A site that mixes exposed hydrophobic side chains with a glutamate, a histidine and open backbone groups asks a binder to cover nonpolar surface without stranding polar atoms. Here that largely helical site belongs to the methylmalonic aciduria and homocystinuria type D protein from Cyanobacteriota, and the binder is a nanobody. All structures and effects on binding described below are computed, and none has been measured.

Target sequence, possibly a single domain of the protein: MARVKPMGVVNSTDSEQIQYAIHPPSAYVLSHLGQLLPDWSVTASSMLLVLQRSPCALFDRTPQTEANKNRLRTQFLELGLHFAAILRDRGYAAEVFDPKTGLPMLSSPGALVLDDVAIARAVLGYATLNHGNCSILLHPTWGSAVYPSTLISSAPCYVLAEIVNRSVGK

Starting nanobody: QVQLVESGGGLVQPGGSLRLSCAASRSIPSNSLVGWYRQAPGKERESVASHYRDYSAFYADSVKGRFTISRDNAKNTVYLQMNSLKPEDTAVYYCTTFDKSTGERSWGQGTQVTVSS

Predicted complex (target, then binder):
Amino acid sequence: MARVKPMGVVNSTDSEQIQYAIHPPSAYVLSHLGQLLPDWSVTASSMLLVLQRSPCALFDRTPQTEANKNRLRTQFLELGLHFAAILRDRGYAAEVFDPKTGLPMLSSPGALVLDDVAIARAVLGYATLNHGNCSILLHPTWGSAVYPSTLISSAPCYVLAEIVNRSVGK
Amino acid sequence: QVQLVESGGGLVQPGGSLRLSCAASRSIPSNSLVGWYRQAPGKERESVASHYRDYSAFYADSVKGRFTISRDNAKNTVYLQMNSLKPEDTAVYYCTTFDKSTGERSWGQGTQVTVSS
Repeated sequence: MARVKPMGVVNSTDSEQIQYAIHPPSAYVLSHLGQLLPDWSVTASSMLLVLQRSPCALFDRTPQTEANKNRLRTQFLELGLHFAAILRDRGYAAEVFDPKTGLPMLSSPGALVLDDVAIARAVLGYATLNHGNCSILLHPTWGSAVYPSTLISSAPCYVLAEIVNRSVGK
Repeated sequence: QVQLVESGGGLVQPGGSLRLSCAASRSIPSNSLVGWYRQAPGKERESVASHYRDYSAFYADSVKGRFTISRDNAKNTVYLQMNSLKPEDTAVYYCTTFDKSTGERSWGQGTQVTVSS
């Protein structure tokens, strides 16, 4: 069962396919909130990072890796939109960023897109590799077979943690 | 693993309705997202609807307002009510669950829906 921690969740076994990490907003997100989420009238107080394991390395762009990315993107959007609904029912702002485009799913896009790899590097301290024109996230145990995704909320981290923990059944 | 079996597919005229059912072999865990995907010939499988316990369901834009997902936990059954069907809804429809704690997804075998005049 995946656990939620203030700085992140470490994969405890090779059988886990998903990890959740809750962190305060990075300095980048706080500094650029208006350009990322122009419709927001409140500040961000927490981020949820969802890391999904890919059955193959996401290093090269092939029909197989693109299909896996599309599947994992769809799974995150389903999951993230349900978390966002819970948060909004409790009176918090919440936004799910599309991992493919870096644009918000629930509000108007701004001038900046969110880079999930850069976020994961900044808040989890994971290594990255440059490959062509993009950075590839390196998970400590999954290597490049990892798909990062981000939700941002006005909820305090402990509130987001309670919601995620209750939802995953701990 | 939960085993999922869909039924209720068939041939229907444009504008018609169908109700799909998905019988689960055991209680679907409360920490699972439950949903319906579809796959038309030559296309990738796509999400149609998803539901999490007592919260609002989410729908693809192409079906919003026409399709309704529901579940009966006492019967271990998930439903998809499909109204105002269009030819572009023609696909194999799959019931699916996603375990949020493990990241594992289960699929049914699918049921064919064909919308044609």

Numbering is sequential along each chain and follows no antibody scheme. In the starting model, binder Leu33, Tyr52, Tyr55 and Phe58 cover the target helix from Glu78 to Ile86, while binder Tyr37 and Arg105 give target Glu78 polar partners. Binder Asn31, Tyr52 and Lys100 engage the target's C-terminal stretch at Ser167 and Val168. Each variant is made from, and compared with, the best design so far, called the reference.

## Variant 1: Y52L

With Y52L in CDR2, predicted affinity is far lower. The tyrosine rests against target His82 and Ser167 and hydrogen-bonds to the serine's side chain and backbone, whereas leucine reaches only His82. The pose shifts, binder Leu33 leaves target Leu79, and binder Lys100 loses its hydrogen bond to the Ser167 side chain. Leucine probably lacks the reach and hydroxyl to bridge these helices.

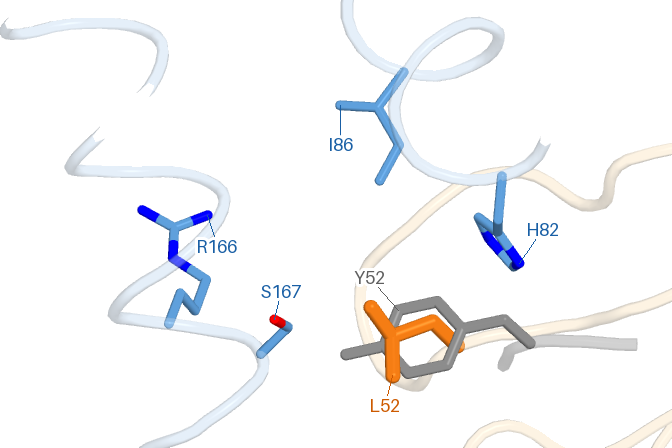
Y52L beside target His82, Ile86, Arg166 and Ser167, with the old side chain gray, the new one orange and target residues blue. Throughout, dashed lines are the polar contacts of just the one model drawn; some don't hold up in repeat predictions, and the text doesn't count them.

## Variant 2: S50N

S50N, also in CDR2, leaves predicted affinity about the same and is not kept. Serine's hydrogen bond to target His82 gives way to contact between asparagine and target Glu78. That bond seems replaceable, at least when another small polar residue fills the space.

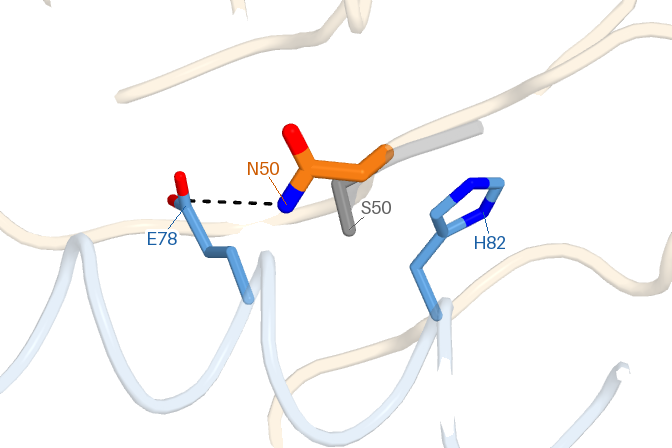
S50N with target Glu78 and His82.

## Variant 3: Y55W

The CDR2 change Y55W makes a poorer predicted binder. Tyrosine lies against target Ile86, but tryptophan finds no lasting partner, and binder Tyr52 loses its packing and side-chain hydrogen bond with target Ser167. The broader indole may fit this edge poorly and unsettle its neighbour.

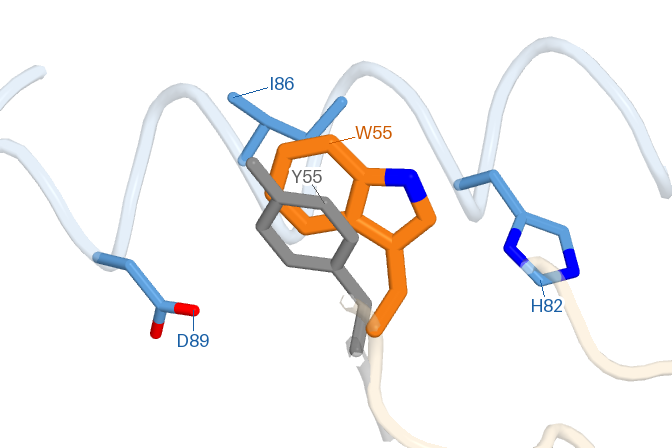
Y55W with target His82, Ile86 and Asp89.

## Variant 4: F58I

F58I in CDR2 brings a predicted gain and becomes the reference. Phenylalanine touches target Leu81, His82 and Ala85; isoleucine keeps Leu81 and His82 and gives up Ala85. A compact, branched hydrophobe may sit more comfortably against the helix, although the contacts alone do not explain the improvement.

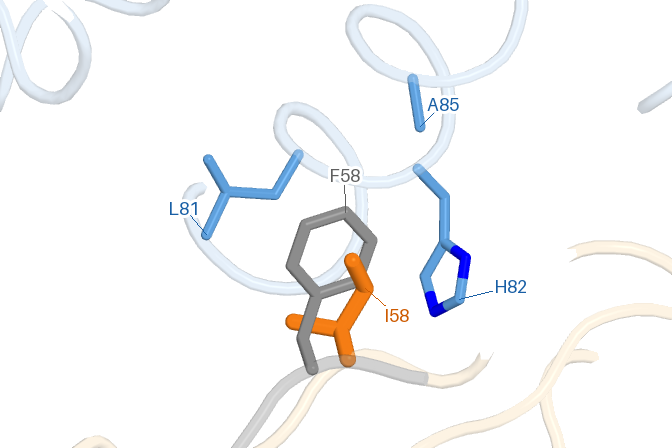
F58I with target Leu81, His82 and Ala85.

## Variant 5: S56L

Added to the F58I reference, S56L is expected to hurt binding badly. This CDR2 serine only grazes target His82, yet with leucine the nanobody cannot be placed reliably. With so little direct contact at stake, the cause may be added bulk or an altered loop shape.

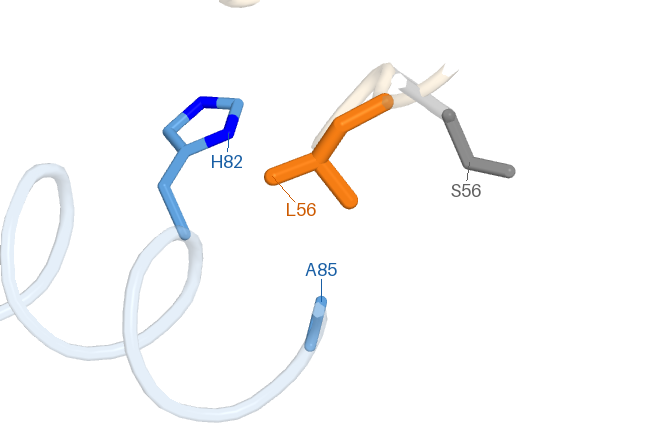
S56L laid onto the reference pose, with target His82 and Ala85.

## Variant 6: S101Y

S101Y in CDR3 makes essentially no difference to predicted binding, so serine stays. It sits against target Val168, while tyrosine merely brushes target Thr13 and Ile18. Tolerance of so different a side chain suggests that this position contributes little.

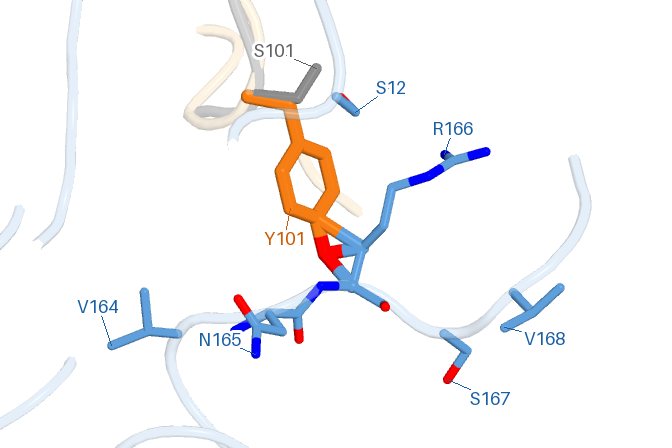
S101Y with target Ser12 and the stretch from Val164 to Val168.

## Variant 7: R53F

A large predicted loss follows R53F in CDR2. Arginine makes only slight contact with target Arg166, and phenylalanine holds no steady contact. Elsewhere, binder Asn31 loses its hydrogen bond to the backbone of target Val168, and binder Tyr52 loses both its packing against target Ser167 and its bond to that residue's backbone. The arginine may therefore matter indirectly, by keeping nearby binder residues aligned.

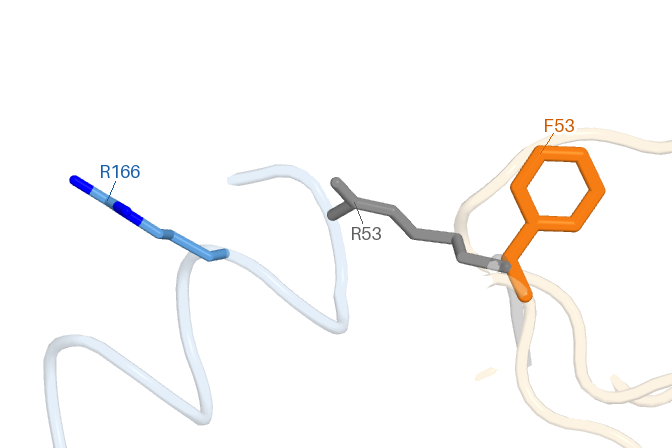
R53F with target Arg166.

## Variant 8: S50Y

S50Y gives a much poorer predicted binder. In the reference, the serine touches target Glu78 and hydrogen-bonds to target His82. Tyrosine keeps only the Glu78 contact, and binder Tyr52 comes away from target Ile86 and Ser167. Since asparagine gives up the same hydrogen bond without evident cost, crowding by the ring is the likelier cause.

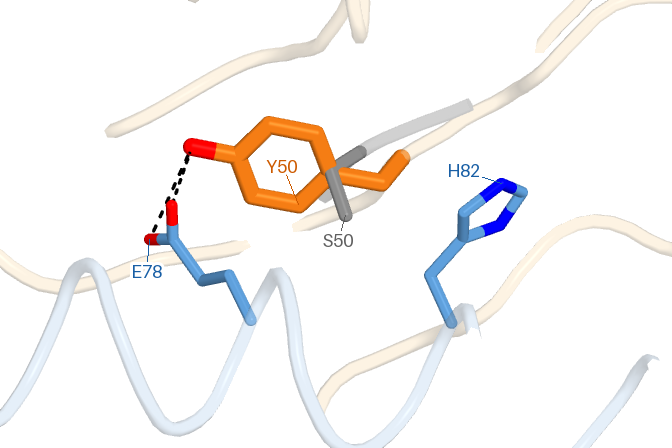
S50Y with target Glu78 and His82.

## Variant 9: S56P

Predicted affinity is higher with S56P, and the reference becomes S56P+F58I. Proline, like serine, scarcely meets target His82. The new contacts arise elsewhere: binder Asn31 reaches target Lys170, and binder Ser50 adds a hydrogen bond to target Glu78 and packing against His82. Proline restricts the backbone and may hold CDR2 in a favorable shape, which leucine at this position would not do.

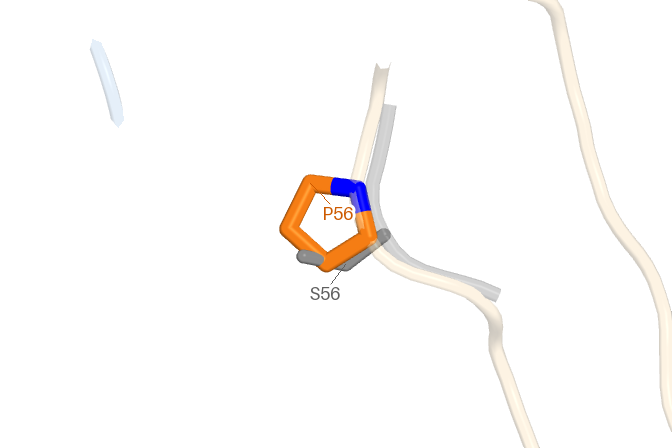
S56P in the binder, with no target residue close enough to draw.

## Variant 10: N31L

In CDR1, N31L causes a steep predicted loss. Asparagine hydrogen-bonds to the backbone of target Val168 and lies against Val168 and Lys170. Leucine keeps no stable contact, and the nanobody adopts a different pose. The side chains are similar in size, which points to the amide as the useful feature.

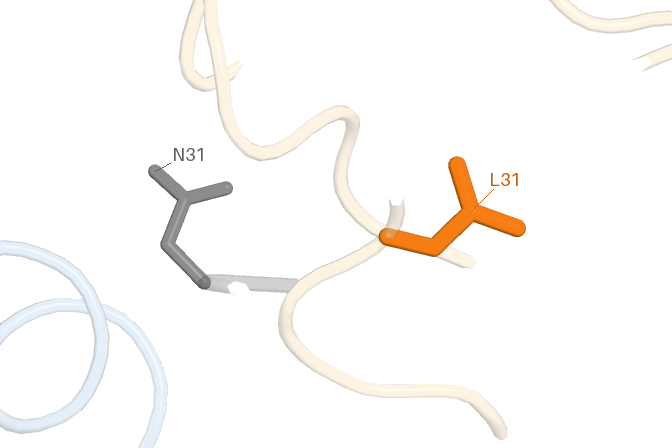
N31L with the old binder laid onto the new pose and no target residue close enough to draw.

## Variant 11: K100L

K100L in CDR3 sharply lowers predicted affinity. Lysine runs along target Leu79, Ser167 and Val168 and hydrogen-bonds to the side chain and backbone of Ser167, while its own backbone bonds to target Tyr20. In the variant's different pose, leucine instead meets target Leu81 and His82, with a backbone hydrogen bond to His82. Hydrophobic character alone apparently cannot replace a long chain with a polar tip.

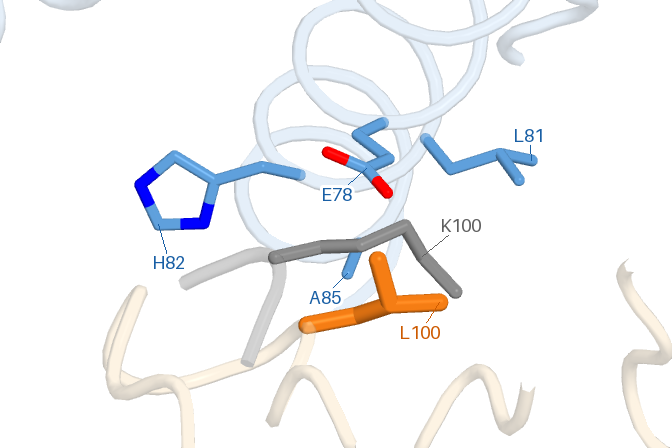
K100L with the old binder laid onto the new pose, beside target Glu78, Leu81, His82 and Ala85.

## Variant 12: G103H

The CDR3 change G103H is expected to hurt greatly. Glycine skims target Gln17, Ile18 and Gln75, and the histidine variant has no dependable pose. There may be no room for a ring, or the loop may need backbone angles that glycine adopts most easily.

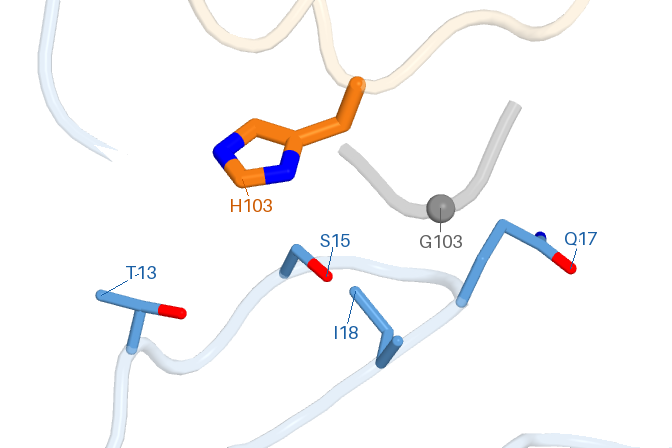
G103H laid onto the reference pose, with target Thr13, Ser15, Gln17 and Ile18.

## Variant 13: K100Q

K100Q yields a far poorer predicted binder. No reliable arrangement replaces the one in which lysine links target Tyr20, Leu79, Ser167 and Val168. Glutamine can donate hydrogen bonds but is shorter and neutral. Taken with the leucine result, this suggests that lysine's reach, its charge or both are needed.

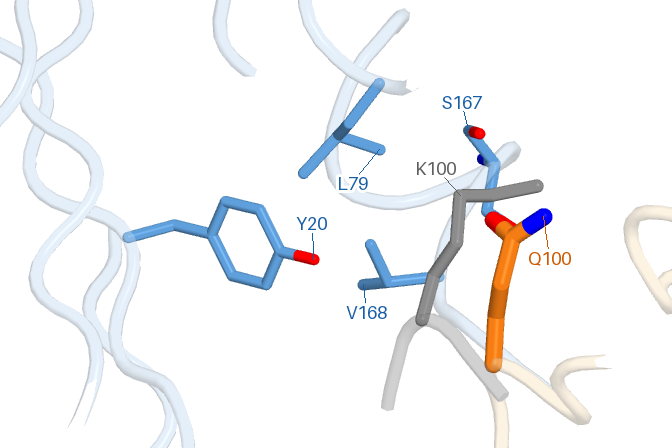
K100Q laid onto the reference pose, with target Tyr20, Leu79, Ser167 and Val168.

## Variant 14: L33H

Predicted affinity is much lower with L33H in CDR1. Leucine nestles among target Glu78, Leu79 and His82 at the centre of the site, whereas histidine leaves the binder's placement uncertain. A flat, polar ring is probably a poor filler for this sheltered space, despite the nearby glutamate.

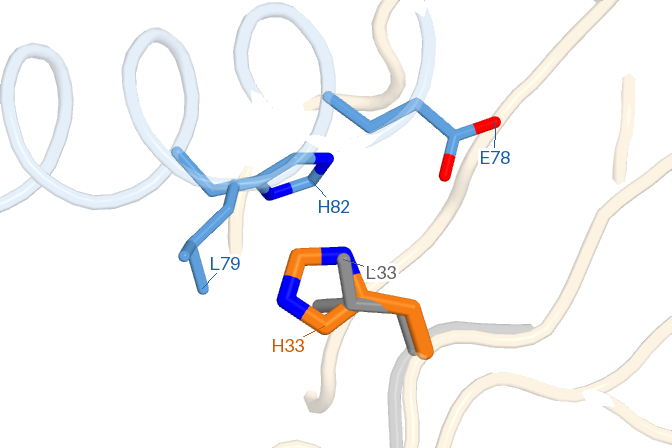
L33H with target Glu78, Leu79 and His82.

## Variant 15: T102Y

T102Y in CDR3 produces a large predicted loss and is set aside. In the reference, threonine makes only glancing contact with target Ser15, Gln17 and Ile18; with tyrosine, no trustworthy pose emerges. These light contacts do not explain the result, though the ring may crowd the loop's approach.

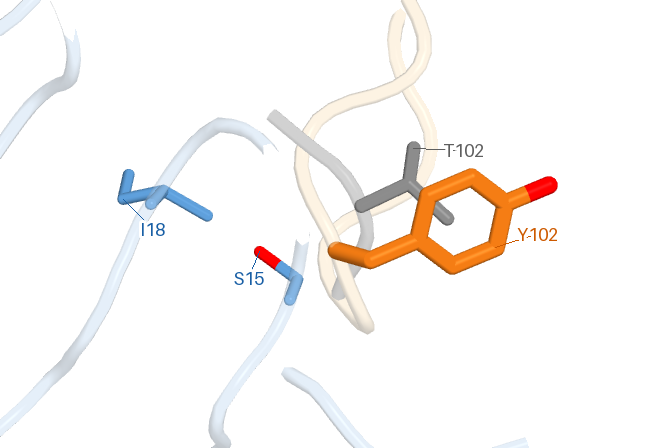
T102Y laid onto the reference pose, with target Ser15 and Ile18.

## What the target favors

The best design overall is S56P+F58I, a far better predicted binder than the starting nanobody, with a confidently modelled interface.

Final sequence: QVQLVESGGGLVQPGGSLRLSCAASRSIPSNSLVGWYRQAPGKERESVASHYRDYPAIYADSVKGRFTISRDNAKNTVYLQMNSLKPEDTAVYYCTTFDKSTGERSWGQGTQVTVSS

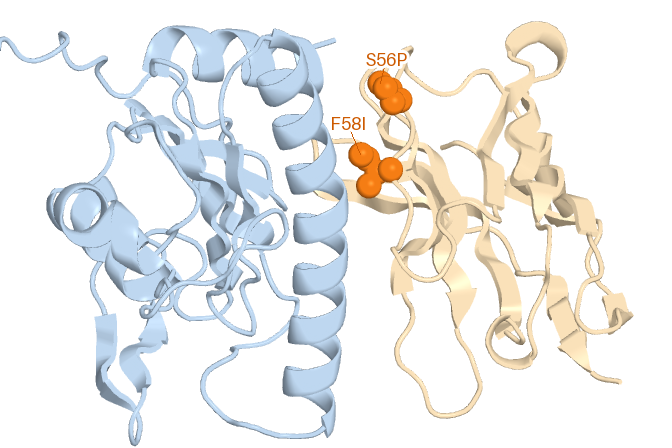
The whole final complex, with the target pale blue, the binder pale orange and the changed side chains, Pro56 and Ile58, as orange spheres.

Along the target helix from Glu78 to Ile86, the predictions favor compact aliphatic side chains at binder Leu33 and Ile58, and tyrosine over tryptophan at binder position 55. Binder Tyr52 spans target His82, Ile86 and Ser167. Its initial hydrogen bonds are absent from the final model, so its reach may matter more than its hydroxyl. Target Glu78 takes hydrogen bonds from binder Tyr37 and Ser50 and a salt bridge from binder Arg105, while binder Phe98 covers target Ile18 and Gln75. Among these last binder positions only 50 is varied, and a small polar residue suits it.

At the target's C-terminal stretch, the predictions favor side chains that can hydrogen-bond to exposed backbone: the amide of binder Asn31 for Val168, and the long, charged binder Lys100 for Ser167. They also favor proline at binder position 56, probably for loop shape. They disfavor leucine in place of binder Asn31, Tyr52 or Lys100, glutamine at 100, histidine at 33 and tyrosine at 50. Light contact is no sign of free space: although binder position 101 tolerates tyrosine, the aromatic or bulky hydrophobic replacements tried at 53, 56, 102 and 103 all bring large predicted losses.